A cysteine sits on the helix that runs through this site on adenylosuccinate synthetase from Amniota, with an arginine and a glutamate close by. The binder is an antibody Fv whose starting pose meets the helix mainly through its heavy-chain loops. All structures and binding outcomes here are computer predictions, based on a model's assessment of the interface rather than on measurement.

Target sequence: MTLTNVVLCSLALTKLDILDVLDEIKIGVAYKLGGKRIPYFPANQEILQKVEVEYETMPGWKTDTTGARKWEDLPPKAQNYIRCVENHVGVPVKWVGVGKSRESMIQLF

Starting design: VH: QVHLEESGGGLVKPGGSLRLSCVASGFNYRVHDMSWIRQAPGKGLEWLSYIYYSGSPASNADSMKGRFTISRDNARSSLYLQVHSLRVEDTAVYYCARHFYYFNGNSGTLDHWGQGTLVTVSS VL: QSALTQPPSASGTPGQRVTISCSGSSSNIGAYDVHWYQQLPGTAPKLLIYSNNRRPSGVPDRFSGSRSGTSASLAISGLRSEDEADYYCAAAGEKIGSWVFGTGTKVTVL

In silico complex, binder last:
Amino acid sequence: MTLTNVVLCSLALTKLDILDVLDEIKIGVAYKLGGKRIPYFPANQEILQKVEVEYETMPGWKTDTTGARKWEDLPPKAQNYIRCVENHVGVPVKWVGVGKSRESMIQLF
Amino acid sequence: QVHLEESGGGLVKPGGSLRLSCVASGFNYRVHDMSWIRQAPGKGLEWLSYIYYSGSPASNADSMKGRFTISRDNARSSLYLQVHSLRVEDTAVYYCARHFYYFNGNSGTLDHWGQGTLVTVSS
Amino acid sequence: QSALTQPPSASGTPGQRVTISCSGSSSNIGAYDVHWYQQLPGTAPKLLIYSNNRRPSGVPDRFSGSRSGTSASLAISGLRSEDEADYYCAAAGEKIGSWVFGTGTKVTVL
Repeated sequence: MTLTNVVLCSLALTKLDILDVLDEIKIGVAYKLGGKRIPYFPANQEILQKVEVEYETMPGWKTDTTGARKWEDLPPKAQNYIRCVENHVGVPVKWVGVGKSRESMIQLF
Repeated sequence: QVHLEESGGGLVKPGGSLRLSCVASGFNYRVHDMSWIRQAPGKGLEWLSYIYYSGSPASNADSMKGRFTISRDNARSSLYLQVHSLRVEDTAVYYCARHFYYFNGNSGTLDHWGQGTLVTVSS
Repeated sequence: QSALTQPPSASGTPGQRVTISCSGSSSNIGAYDVHWYQQLPGTAPKLLIYSNNRRPSGVPDRFSGSRSGTSASLAISGLRSEDEADYYCAAAGEKIGSWVFGTGTKVTVL
């Protein structure tokens, strides 16, 4: 018996505009235990208290994104942030939210 | 051990067509945008075409005028360039390259390239 | 659309510093990071510098880059005979996924 399972997932990145004012953005990219990267998040609470998060830091875009309605309206650093998230998570971002209303949801594909 | 391997080049007469292929291995192909770049003998690098990792959107350099069509098959980790109405000036080595994005940048980069496949257009 | 402008050649003796300029416009280098590629004779281009001044693993620290306004520069310090190659700058353009390459600089080691 051949079992084929294709899971088609996509992400919605909401509230991107909250990042607009930041000078720097910190992104947690890995977990560490005893200074070494670990492949998974531990379930044991005693071990969990010792886990450190490895951060990468990027400069913020310092630009108001709330008026953006399509990909091309986003600052280059915001575009790059979205693409990096996709690469790290392994799932495409379909929607980007830059405000409170439905009009501020940008559909990428 | 990221690897890209082009194929499908060869000798073709003006007005002919070819289908170039690029097979990817050693990385998660499904989340990387891809591009085709060419280099005519003794000349510089010329970007030709780009395709988003999901297959759409795609874009071409204005100079291609719809003669080139990029596509991909994510199940086979493969990239394609269909080239039509070939001219002598299309003689070049054709490379595929993957896009990779770093958080501390503001654009991707073409971080890995294949070895190239030679297309010769001659009567 | 338009290629980025580079000098066609540069040369130096072993141990010298060679600098390669790259000039663009507000729609490419003015907006996007600059990347540099090394192409040894008969080989595919290889990423040398990304995001203006960062080196991939395996690239020696004698290669350095910078970007200012609509221009960029690659410097090769401690020039060696194996550095004899063509060097290209590149940046994203206005269209989604578009790229603009420099005209290329042939570095000769005397």

HC and LC mark the binder's heavy and light chains, each numbered sequentially, and residues without a prefix belong to the target. Each round is compared with the baseline, the best design so far.

## Round 1: HC Y101N/N104V

Both replacements fall in CDR-H3, where HC Tyr101 rests against Arg83 and Cys84, and HC Asn104 grazes Thr57, Met58 and Pro59. The pair is predicted to be very harmful and is dropped. The variant has no reliable pose, so its contacts cannot be read. Lost packing on the helix may contribute, but neither replacement can be singled out.

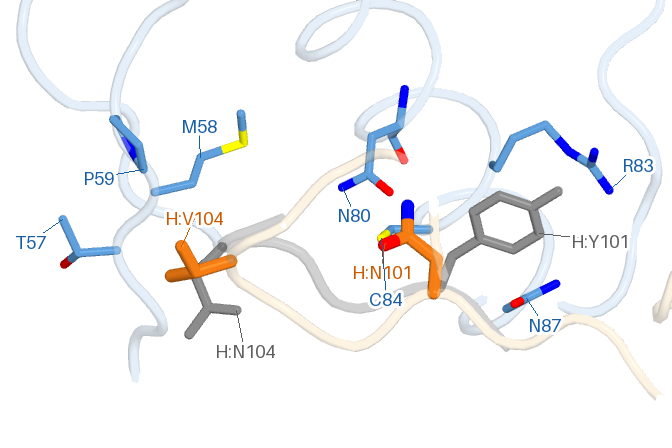
HC Y101N/N104V is overlaid on the earlier pose near Thr57, Met58, Arg83 and Cys84, with old side chains gray, new ones orange and target residues blue. The close-ups each come from a single predicted structure, whose polar contacts are dashed; the text goes by what most predictions agree on, which may be fewer bonds.

## Round 2: HC F103W

HC Phe103 lies among Ile27, Met58, Tyr81, Cys84 and His88. Tryptophan is predicted to be helpful here and enters the baseline. It keeps most of these neighbours, reaches Glu56 and Val85, and forms a backbone hydrogen bond to Asn80. The larger ring probably fills this mostly nonpolar pocket more completely.

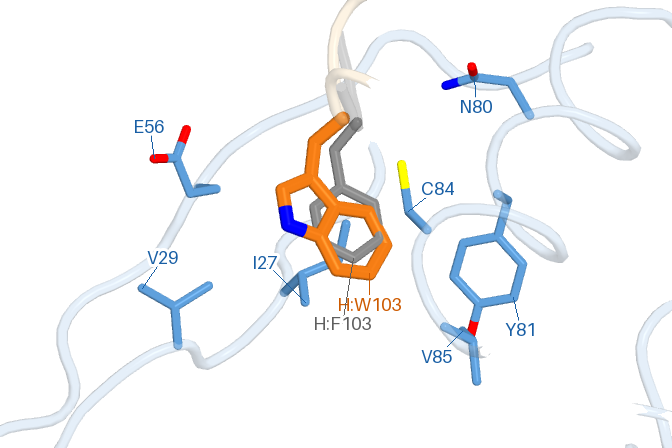
HC F103W is shown with Ile27, Glu56, Asn80, Cys84 and Val85.

## Round 3: HC Y101I/Y102F

HC Tyr101 covers Arg83 and Cys84, while HC Tyr102 bonds to Asn80 through its backbone. Replacing both is predicted to be harmless but no improvement, so the baseline stands. HC Ile101 keeps the packing and makes a backbone hydrogen bond to Asn87, and HC Phe102 brushes Met58, Cys84 and His88. Neither tyrosine hydroxyl appears essential.

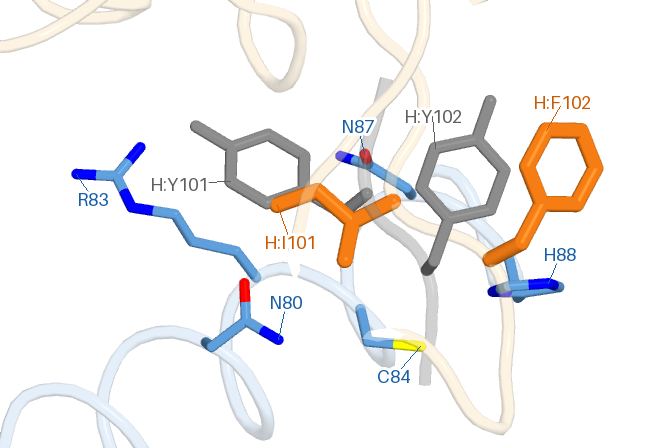
HC Y101I/Y102F appears beside Asn80, Arg83, Cys84, Asn87 and His88.

## Round 4: HC Y53K

In CDR-H2, HC Tyr53 leans on Glu86 and Pro92. The change to lysine is predicted to be helpful and is carried forward. HC Lys53 retains both contacts and adds a salt bridge to Glu86, packing against Phe109 and a hydrogen bond to the Val93 backbone. A long nonpolar stem with a positive tip seems to suit this spot, despite the like charge of nearby Arg83.

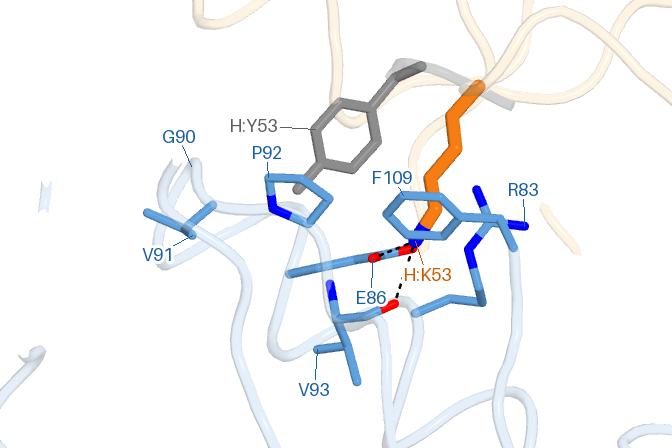
HC Y53K is drawn with Arg83, Glu86, Pro92, Val93 and Phe109.

## Round 5: HC S54N

HC Ser54 sits against Phe109. Asparagine in its place is predicted to be harmful, and serine stays. The new residue finds no lasting partner, and HC Lys53 loses its hold on Val93 and Phe109. A larger side chain may nudge the loop away from the target.

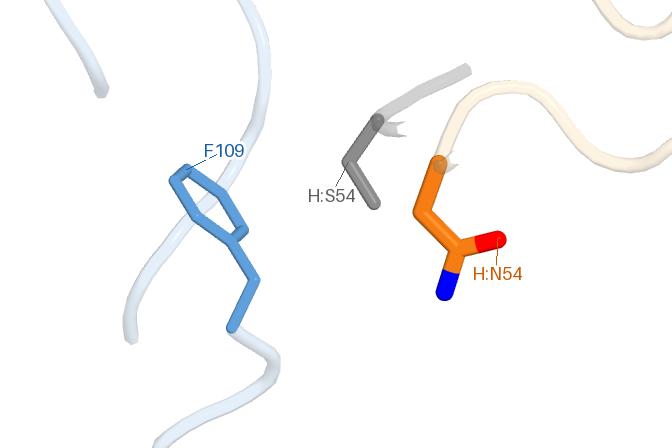
HC S54N is shown beside Phe109.

## Round 6: HC Y52F

HC Tyr52 makes only glancing contact with Arg83, Leu108 and Phe109. Removing its hydroxyl is predicted to be harmful, leaving the baseline as it is. HC Phe52 has no stable contact, HC Arg30 lets go of Cys9 and Pro92, and HC Lys53 loses its bond to Val93. A polar group here may help position the surrounding loops.

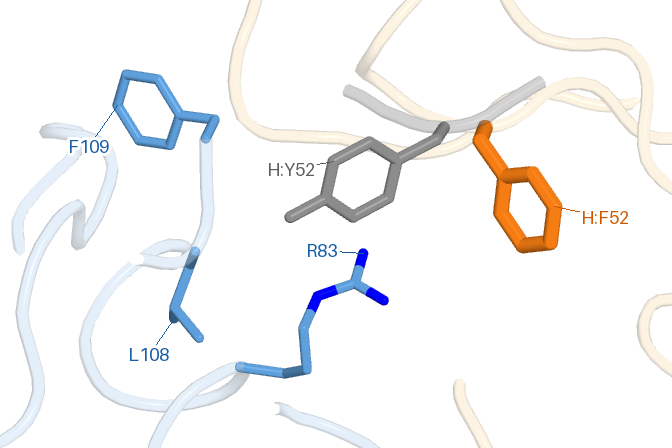
HC Y52F appears with Arg83, Leu108 and Phe109.

## Round 7: HC N28F

HC Asn28, in CDR-H1, lies against Gly90. With phenylalanine the prediction is essentially unchanged, and this harmless replacement is not kept. The ring also meets only Gly90, so its extra surface apparently goes unused.

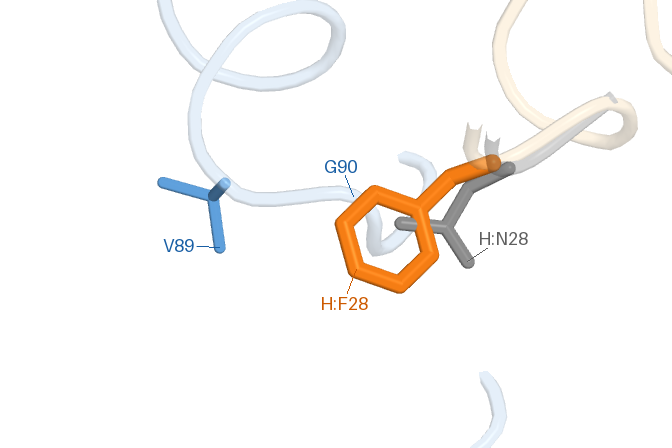
HC N28F is drawn next to Val89 and Gly90.

## Round 8: HC Y101R

HC Tyr101 contacts Arg83 and Cys84, with its backbone bonded to Asn87. Arginine is predicted to be harmless, without displacing the baseline. It preserves those contacts and adds hydrogen bonds to Asn80 and, through its backbone, His88. These gains may be offset by repulsion from Arg83 and by contacts that HC Lys53 loses at Glu86, Val93 and Phe109.

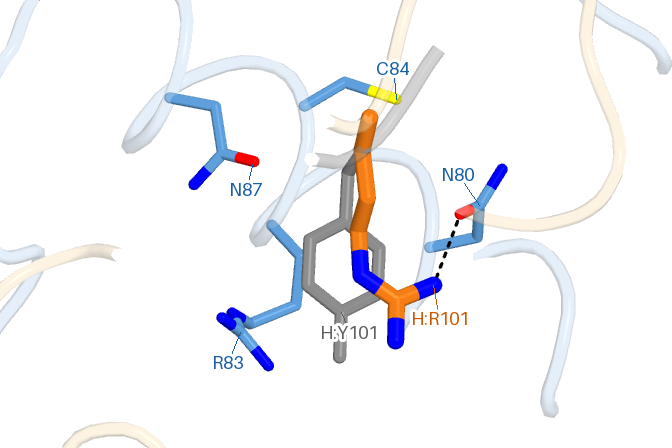
HC Y101R is shown with Asn80, Arg83, Cys84 and Asn87.

## Round 9: HC Y52F/H99L

HC Tyr52 skims Arg83, Leu108 and Phe109, and HC His99 just reaches Asn87. Together the replacements are predicted to be harmful and are set aside. HC Leu99 remains at the margin, while HC Phe52 again lacks a steady partner. Since HC Y52F is unfavorable alone, it could account for the result.

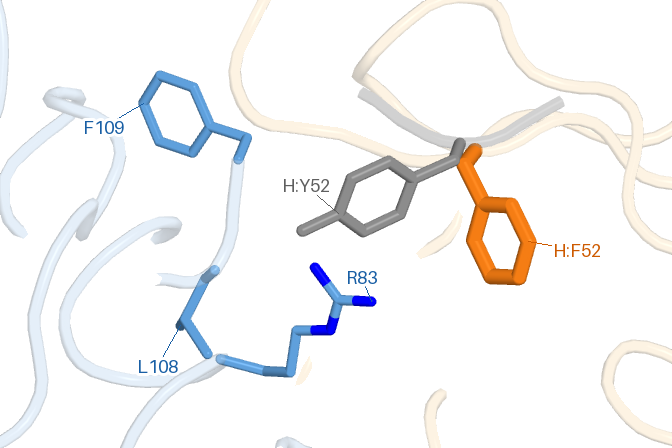
HC Y52F is pictured near Arg83, Leu108 and Phe109.

## Round 10: HC S107I

In the baseline, HC Ser107 only brushes Asn80. Isoleucine is predicted to be harmless, though it brings no gain and is not adopted. Its contact with Asn80 is just as faint, suggesting that this side chain contributes little.

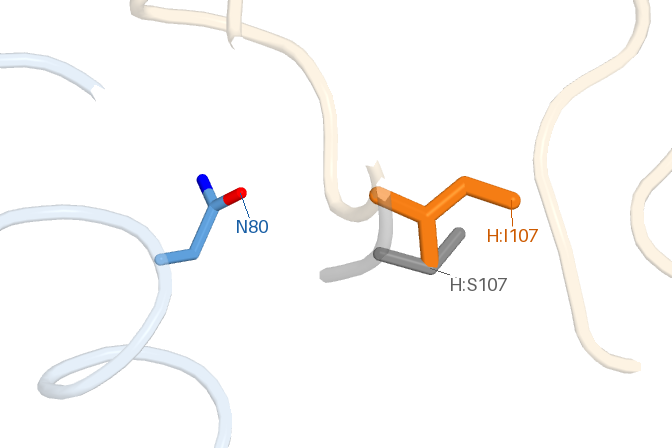
HC S107I appears beside Asn80.

## Round 11: HC Y101L/W103Y

HC Tyr101 lies over Arg83 and Cys84, and HC Trp103 occupies the pocket that includes Ile27, Met58 and Val85. This combination is predicted to be very harmful and is discarded. No dependable pose emerges. Because HC position 101 accepts isoleucine and arginine, the smaller, more polar ring at HC position 103 is the likelier cause, although it is not tested alone.

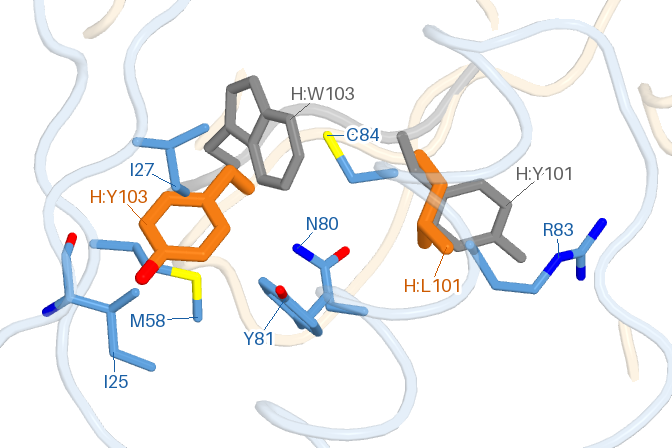
HC Y101L/W103Y is overlaid on the earlier pose among Ile27, Met58, Tyr81, Arg83 and Cys84.

## Round 12: HC Y52N/LC R54T

HC Tyr52 lightly meets Arg83, Leu108 and Phe109, while LC Arg54 forms a salt bridge with Glu56. The predicted effect is neutral, so the pair is harmless and the baseline holds. HC Asn52 grazes Arg83, and LC Thr54 has no steady contact, suggesting that the bridge is dispensable. Asparagine may supply polarity that phenylalanine lacks. However, HC Arg30 and HC Lys53 suffer the same losses as in round 6, so those contacts do not explain the difference.

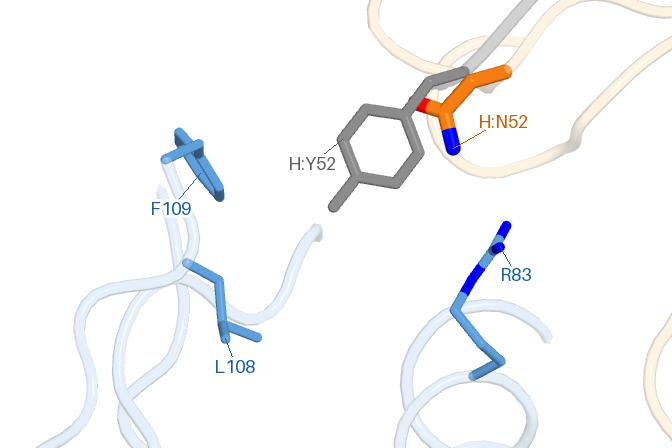
HC Y52N is drawn with Arg83, Leu108 and Phe109.

## Round 13: HC R30L/LC G97N

HC Arg30 bonds to the Cys9 backbone and rests on Pro92, whereas LC Gly97 has no regular partner. The pair is predicted to be very helpful, and both join the baseline. HC Leu30 nestles against Pro92 and Phe109, and LC Asn97 hydrogen-bonds to Arg83. Nearby, HC Tyr50 also gains a bond to Arg83, and HC Tyr52 settles against Trp71. Nonpolar packing and better pairing of the arginine may both contribute, but their shares cannot be separated.

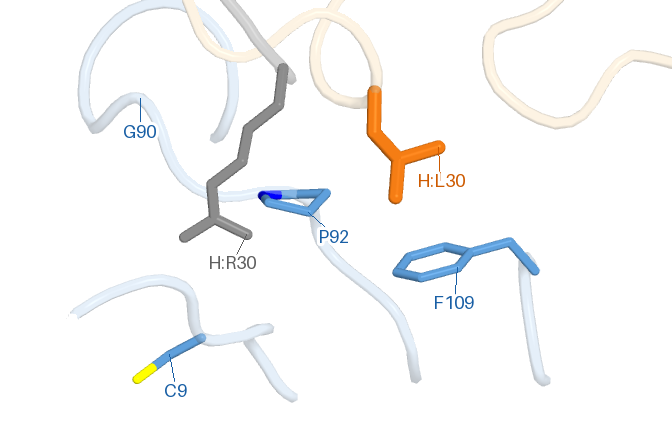
HC R30L is shown with Cys9, Gly90, Pro92 and Phe109.

## Round 14: HC K53I/Y102Q

HC Lys53 pairs with Glu86, bonds to the Val93 backbone and lies along Leu108 and Phe109. HC Tyr102 skims Met58, Cys84 and His88. Changing both is predicted to be very harmful, and the baseline is retained. HC Ile53 scarcely reaches Glu86 and Pro92, HC Gln102 keeps the same faint contacts, and HC Leu30 leaves Pro92 and Phe109. Losing the lysine's charge and reach is a plausible cause, though the glutamine may share the blame.

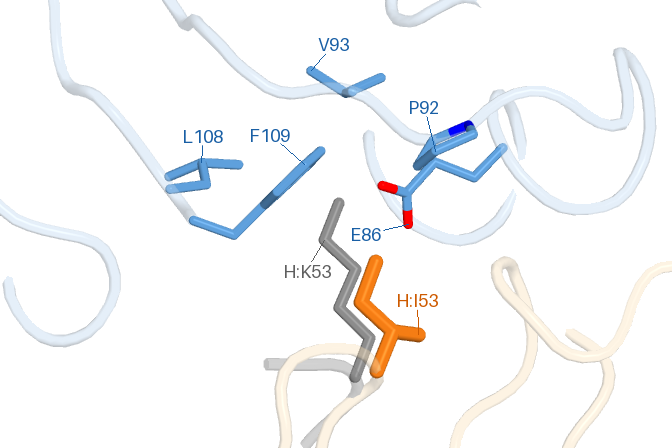
HC K53I appears with Glu86, Pro92, Val93, Leu108 and Phe109.

## What the target favors

The best design comes from round 13 and carries HC R30L/Y53K/F103W with LC G97N. Its predicted binding is far better than that of the start.

Final design: VH: QVHLEESGGGLVKPGGSLRLSCVASGFNYLVHDMSWIRQAPGKGLEWLSYIYKSGSPASNADSMKGRFTISRDNARSSLYLQVHSLRVEDTAVYYCARHFYYWNGNSGTLDHWGQGTLVTVSS VL: QSALTQPPSASGTPGQRVTISCSGSSSNIGAYDVHWYQQLPGTAPKLLIYSNNRRPSGVPDRFSGSRSGTSASLAISGLRSEDEADYYCAAAGEKINSWVFGTGTKVTVL

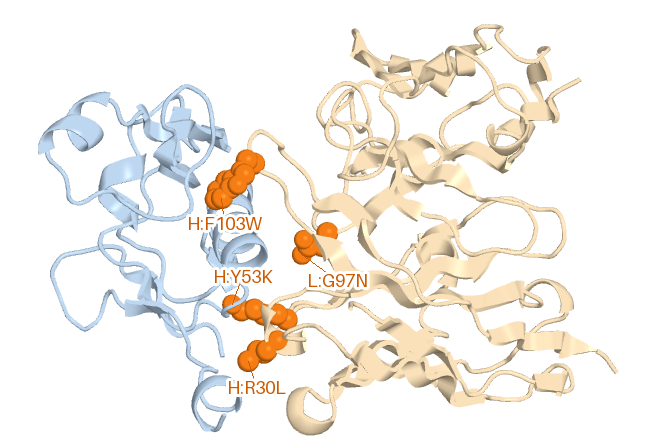
The whole final complex shows the target in pale blue and the binder in pale orange, with side chains that differ from the start as orange spheres.

The predictions favor tryptophan at HC position 103, in the pocket beside Cys84, and lysine at HC position 53, opposite Glu86. As a pair, they also favor a nonpolar residue at HC position 30, against Pro92 and Phe109, and a hydrogen-bond partner for Arg83 at LC position 97. HC position 101 packs across Arg83 and Cys84 as tyrosine, isoleucine or arginine, while added bulk at HC positions 28 and 107 gains nothing.

The same predictions argue against enlarging HC Ser54 to asparagine, stripping the hydroxyl from HC Tyr52, and the combinations HC Y101N/N104V, HC Y101L/W103Y and HC K53I/Y102Q. Overall, they favor a binder that fills the pocket, covers the nonpolar patch and gives the helix's charged side chains complementary partners.